# Side-chain swaps in an antibody against a nuclear transport factor 2 family protein

The starting design was an antibody Fv modelled against a largely helical patch of a nuclear transport factor 2 family protein from the Terrabacteria group. All structures were predicted, and every effect rests on a computed assessment of the interface rather than a measurement. Residues are numbered sequentially along each chain.

Target: MRRARGRDRAAQRHRRGLPGGCLVSETAPAELTREDREELVALGHAYAFAADARDFEGFAALFTPDGVLIPSRGRYDGREAIAKGVSGLRRYDRTYHFVGQSRFWVEDGVVRGETYCIAHHFTETEDEGTRDRVMYIHYRDVYARHEGAWRFAHRELGVVWAGQEDKPDGPS

Starting design: VH: QVQLQESGPGLVKPSQTLSLTCSFSGFSLSEDDVAVGWIRQPSGKGLEWLAYIDYEDIKKYNPSLKSRLTISKDTSKNQVSLKITSVTAADTAVYFCAREDDAGSAYWGQGTLVTVSS VL: DIQMTQSTSSLSASVGDRVTITCRASQRISLFLAWYQQKPGKAVKLLIYYASKLQSGVPSRFSGSGSGTDYTLTISSLQQEDFATYFCQQSLSSPPTFGQGTKLEIK

CDR-H2 surrounded target R91, with heavy D54 and E56 forming salt bridges to it and heavy Y55 and I58 lying against it. Heavy D33, K59, K60 and K66 paired with target R73, E126, D93 and E124, respectively. Light F32 rested on target F56, S87 and R90, light Y49 met target K84, and light K53 paired with target E80. Each step was compared with the reference, the best design up to that point.

## 1. Heavy Y52I, Y55N and K60R, light Y50Q

These four swaps were predicted to diminish binding sharply. Heavy Y55 had lain against target R91, while heavy K60 bonded to that residue's backbone and paired with target D93. The other two tyrosines made only glancing contacts. The variant could not be placed reliably, so the loss of three aromatic rings is only a possible cause.

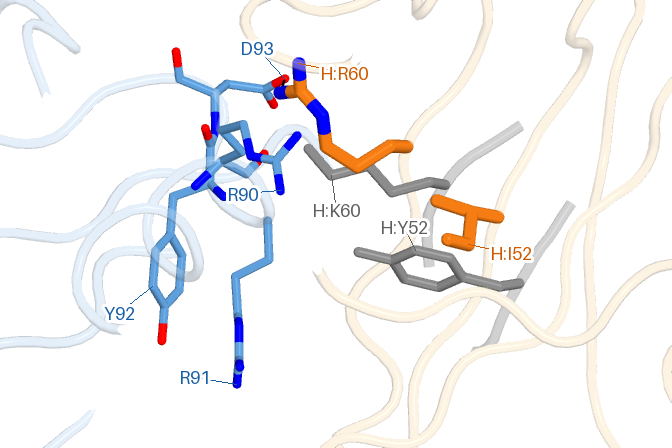
Heavy K60R and Y52I are shown near target R91 and D93, with old side chains gray, new ones orange and target residues blue. Here and below, any dashes link polar atoms that lie close in one sampled model; some don't hold up in repeat predictions, and the text doesn't count them.

## 2. Heavy Y52R, light S91N

Predicted binding was essentially unchanged, and the reference stood. Arginine at heavy 52 grazed target R91, as tyrosine had. Light 91 kept its backbone hydrogen bond to target R90, a kind of contact that can survive a change of side chain.

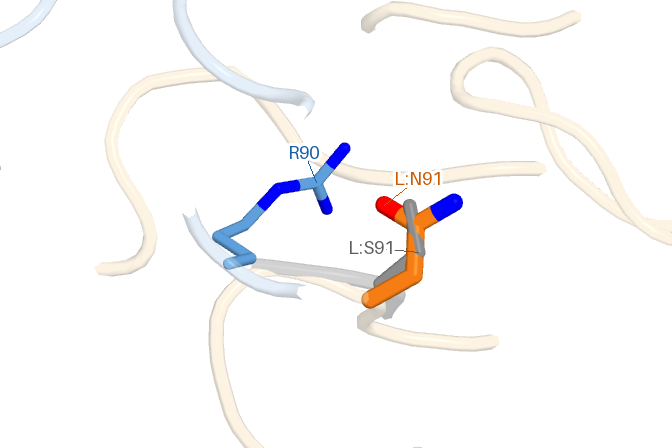
Light S91N is shown beside target R90.

## 3. Heavy Y52M and D54L

This pair was predicted to diminish binding greatly, and no dependable complex emerged. Heavy Y52 had been marginal, whereas heavy D54 formed a salt bridge with target R91. Leucine resembles aspartate in shape but has no charge, making the lost bridge a plausible, though not isolated, explanation.

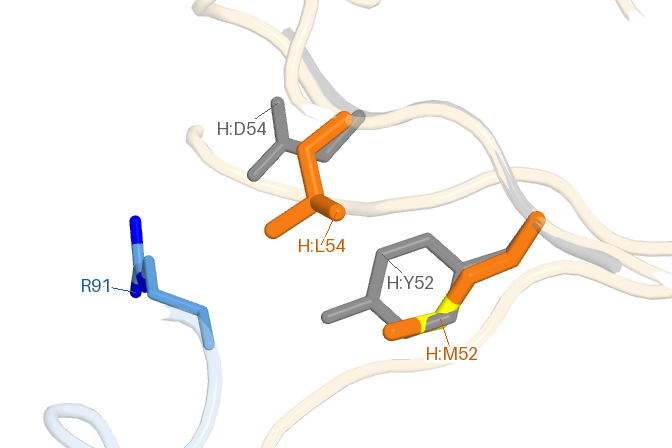
Heavy D54L and Y52M are shown with target R91.

## 4. Heavy D33Q and Y61H

The swaps left modelled binding about level and were not kept. Heavy Q33 still touched target R73 but lacked the salt bridge, and heavy H61 lost the tyrosine's hydrogen bond and packing with target E126. Both interactions therefore appeared dispensable.

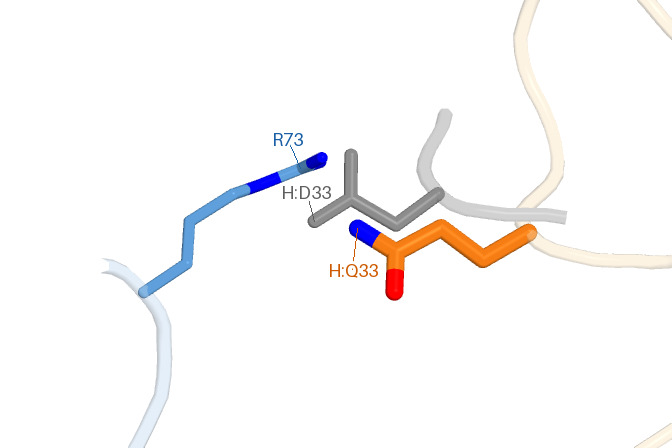
Heavy D33Q is shown beside target R73.

## 5. Light Y50W and L92Y

Binding was expected to stay much the same, so the starting design remained the reference. Light W50 lay against target A83, K84 and S87, where tyrosine had only skimmed the helix. Light Y92 stayed marginal, and heavy I58 lost its packing with target R91. Larger rings brought no net gain here.

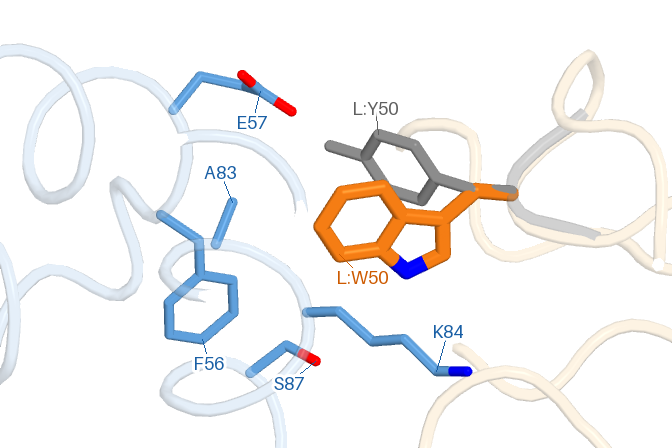
Light Y50W is shown near target A83, K84 and S87, with the old binder superimposed on the new pose.

## 6. Light Y49H and S94F

Together these swaps were predicted to boost binding, and the variant became the reference. At framework position 49, histidine replaced packing against target K84 with a hydrogen bond. In CDR-L3, light F94 reached target R90, where serine had made no lasting contact, although light F32 let go of that arginine. An aromatic ring suits arginine's flat guanidinium group and aliphatic stem, but either swap could have supplied the gain.

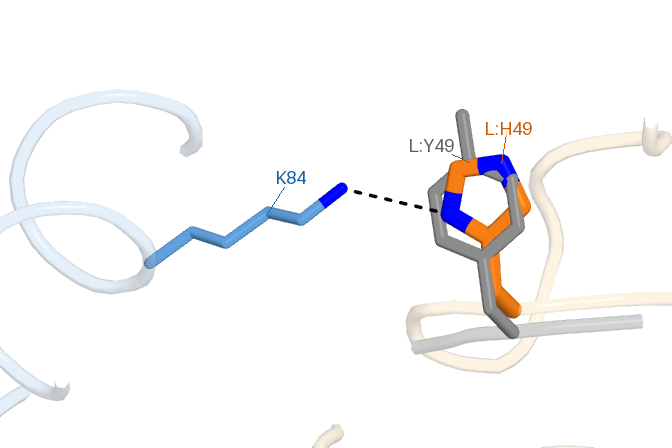
Light Y49H is shown beside target K84.

## 7. Light F32Y and S93Q

The pair was predicted to diminish binding and was dropped. Light Y32 stayed against target F56 and S87 and bonded to the backbone of target A83, but lost its packing with target K84. Light L92 also slipped off target F56, while light 93 remained marginal. The new hydrogen bond may not have repaid the lost packing.

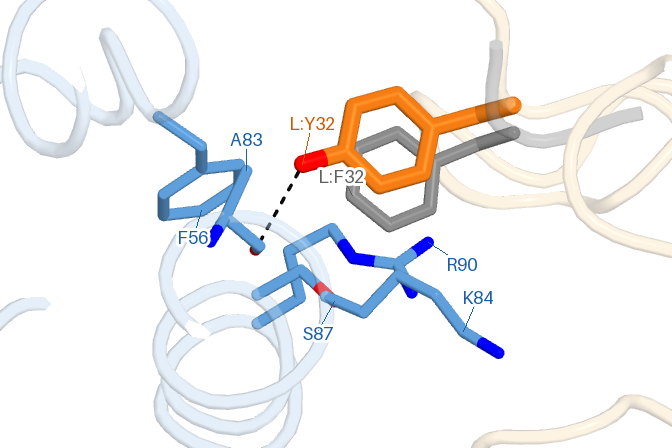
Light F32Y is shown among target F56, A83, K84 and S87.

## 8. Heavy D57L, light S30D, Y50F and L92D

Computed binding diminished steeply, and the variant had no trustworthy placement. Light S30 had touched target E57, and light L92 target F56, so the new aspartates may have faced a like charge and a nonpolar ring. Changes at light Y50, against target E80 and K84, or heavy D57, near target R131, could also have contributed.

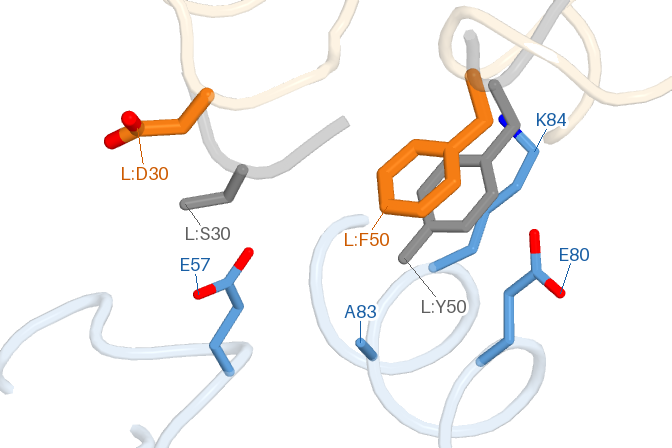
Light Y50F and S30D are shown with target E57, E80 and K84.

## 9. Heavy I58Q, light F32E

These swaps were predicted to diminish binding severely. Heavy I58 had nestled against target R91, Y92 and T123, and light F32 against target F56, K84 and S87. Polar replacements probably weakened one or both patches, though the new complex was too uncertain to show this.

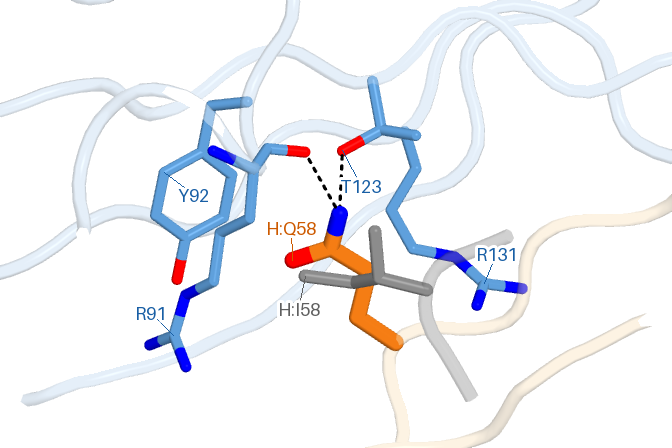
Heavy I58Q is shown near target R91, Y92 and T123.

## 10. Heavy Y55D, E56Q, K60D and D102Y

Predicted binding was greatly diminished, with no reliable structure. The swaps removed a ring beside target R91, neutralized the acid bridging target R91 and R133, and reversed the charge facing target D93. Heavy D102 had only brushed target Y76 and K84. Disrupted charge pairing was a likely cause, but no single swap could be blamed.

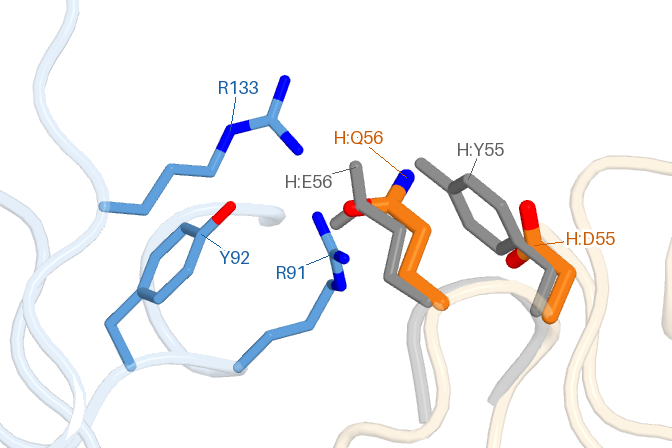
Heavy E56Q and Y55D are shown near target R91, Y92 and R133, with the variant superimposed on the earlier design's pose.

## 11. Heavy D102N, light L92K

This step made little difference to predicted binding, and the reference was retained. In CDR-H3, heavy N102 gained a hydrogen bond to the backbone of target K84. Light K92 gave up leucine's contact with target F56 and its backbone bond to target R90, and light F94 also left that arginine. Gain and loss may have cancelled.

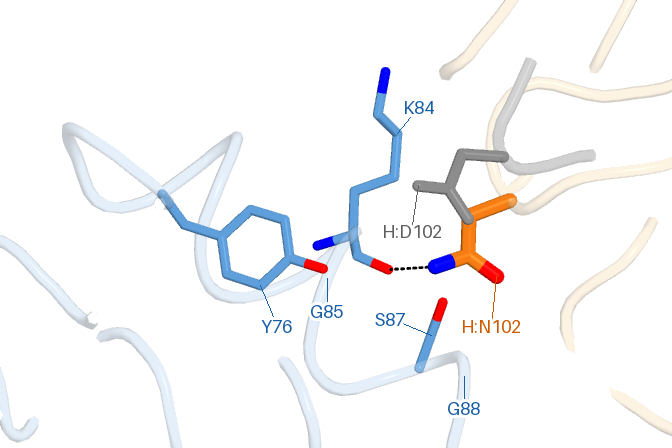
Heavy D102N is shown near target Y76, K84 and G85.

## 12. Heavy E56D, light S30N

The two swaps were predicted to diminish binding drastically. Heavy E56 had bridged target R91 and R133, and light S30 had sat against target E57. One side chain became shorter and the other bulkier, but the variant could not be positioned with confidence, and the old contacts did not explain so large a loss.

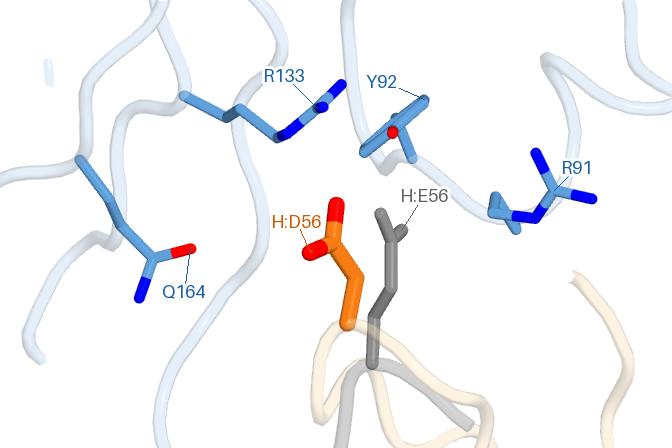
Heavy E56D is shown with target R91, Y92 and R133.

## 13. Heavy D102N, light K53R

A boost in binding was predicted, and both swaps entered the reference. Heavy N102 settled against target K84 and bonded to the backbone of target K84 and G85; unlike aspartate, asparagine can donate hydrogen bonds to carbonyls. Light R53 kept the salt bridge to target E80 and added packing. These gains apparently outweighed hydrogen bonds lost at light H49 and L92. Because heavy D102N had a different partner in step 11, neither swap was isolated.

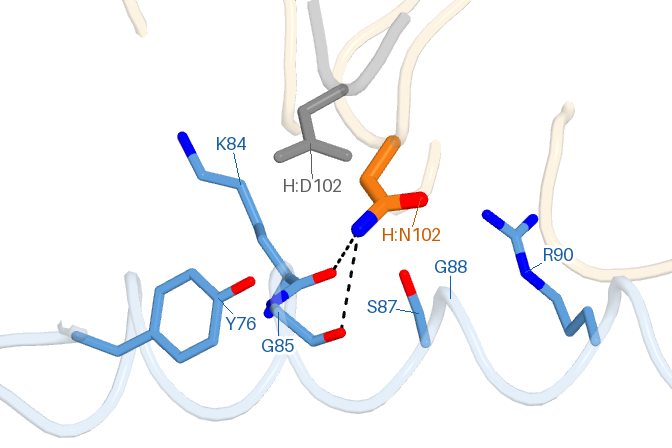
Heavy D102N is shown near target K84, G85 and R90.

## 14. Heavy D32E, light H49Y

This combination was predicted to diminish binding and was set aside. Heavy E32 just reached target R73, the restored light Y49 lay against target K84, and heavy E56 and light L92 gained backbone hydrogen bonds. Since the interface added contacts, these did not account for the decline.

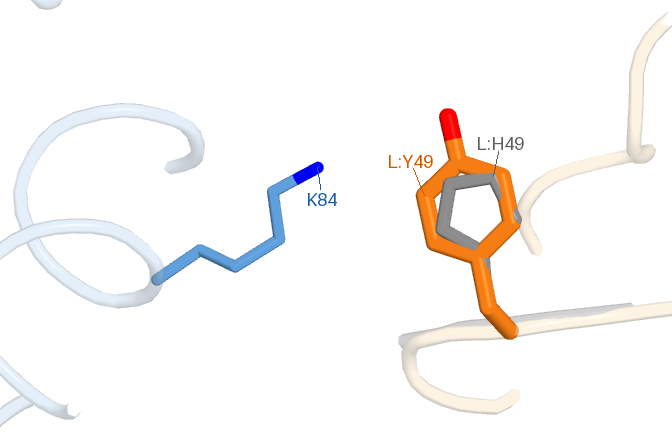
Light H49Y is shown beside target K84.

## 15. Heavy V34T and K60I, light S30G and L31M

The four swaps were predicted to boost binding, giving a new reference. Heavy I60 stayed against target R91 without lysine's salt bridge to target D93, and heavy T34 made no lasting target contact. In CDR-L1, light M31 took over packing with target E57 from position 30 and added a backbone hydrogen bond. Heavy A103 and light H49 engaged target K84, while light F32 shifted from it to target A83. A better seating on this helix may have helped, but the credit belongs to the set.

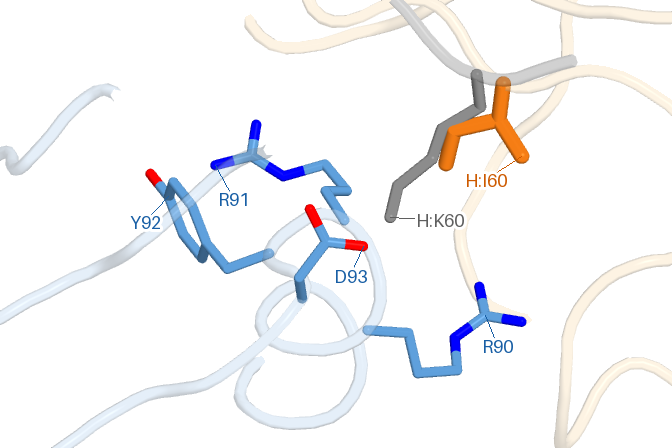
Heavy K60I is shown near target R91 and D93.

## 16. Light H49Y and R53K

Reverting both positions was predicted to diminish binding strongly. Light Y49 lost histidine's hydrogen bond to target K84, and light K53 kept the salt bridge to target E80 without arginine's packing. Heavy A103, light M31 and light Y50 also lost packing with target K84, E57 and A83, respectively, suggesting that the disturbance spread beyond the swapped residues.

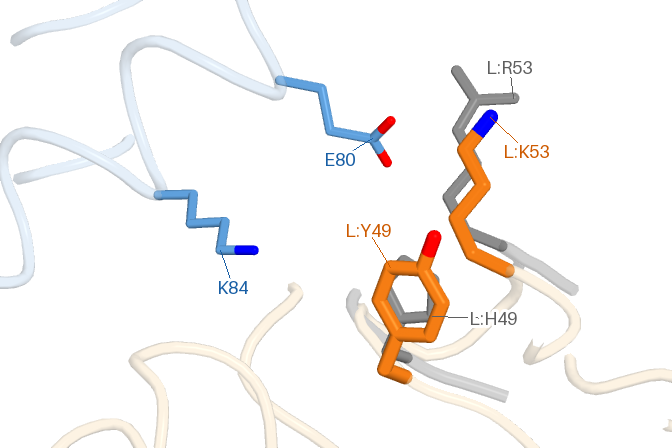
Light R53K and H49Y are shown with target E80 and K84.

## 17. Heavy D33G, E56D and A103V, light S91A

Modelled binding held roughly steady, and the swaps were not adopted. Heavy G33 lost target R73, but neighbouring heavy D32 took over the salt bridge. Heavy D56 still paired with target R91, though no longer with target R133, so the aspartate of step 12 was tolerable in this setting. Heavy V103 stayed against target K84, and light A91 preserved the backbone bond to target R90.

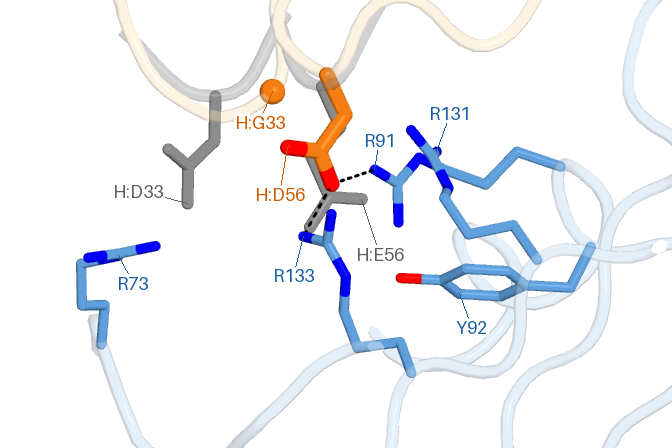
Heavy E56D and D33G are shown with target R73, R91 and R133.

## The final design and what the target favored

The best design was that of step 15, with a confidently modelled interface and far stronger predicted binding than the start. It carried heavy V34T, K60I and D102N, and light S30G, L31M, Y49H, K53R and S94F.

Final design: VH: QVQLQESGPGLVKPSQTLSLTCSFSGFSLSEDDTAVGWIRQPSGKGLEWLAYIDYEDIKIYNPSLKSRLTISKDTSKNQVSLKITSVTAADTAVYFCAREDNAGSAYWGQGTLVTVSS VL: DIQMTQSTSSLSASVGDRVTITCRASQRIGMFLAWYQQKPGKAVKLLIHYASRLQSGVPSRFSGSGSGTDYTLTISSLQQEDFATYFCQQSLSFPPTFGQGTKLEIK

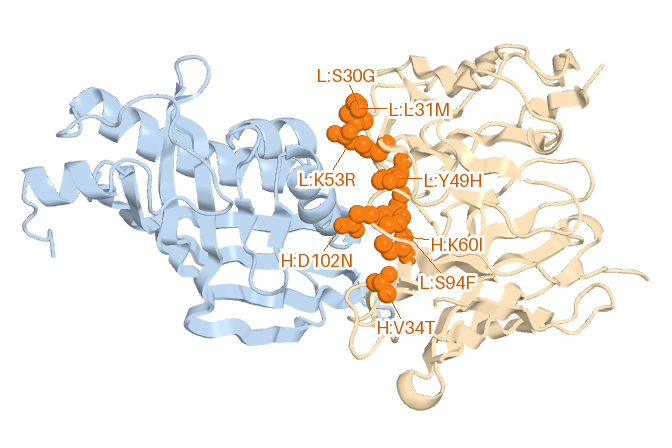
The final complex is shown with the target pale blue, the binder pale orange and side chains that differ from the start as orange spheres.

Because swaps always came in groups, preferences at single positions remain inferences. Around target R91, the predictions favored acids at heavy 54 and 56, supported by an aromatic ring at heavy 55 and nonpolar packing from heavy 58 and 60. Along the target helix from E80 to R90, they favored arginine at light 53 opposite target E80, histidine at light 49 and asparagine at heavy 102 as hydrogen-bonding partners for target K84, and aromatic rings at light 50 and 94. Near target F56 and E57, they favored phenylalanine at light 32, leucine at light 92 and methionine at light 31, beside a small residue at light 30.

The predictions disfavored combinations that removed the acids around target R91, made heavy 58 or light 32 more polar, put aspartate or asparagine at light 30, or restored tyrosine at light 49. They were more permissive at heavy 33 and 61, and at light 91, where the contact ran through the backbone.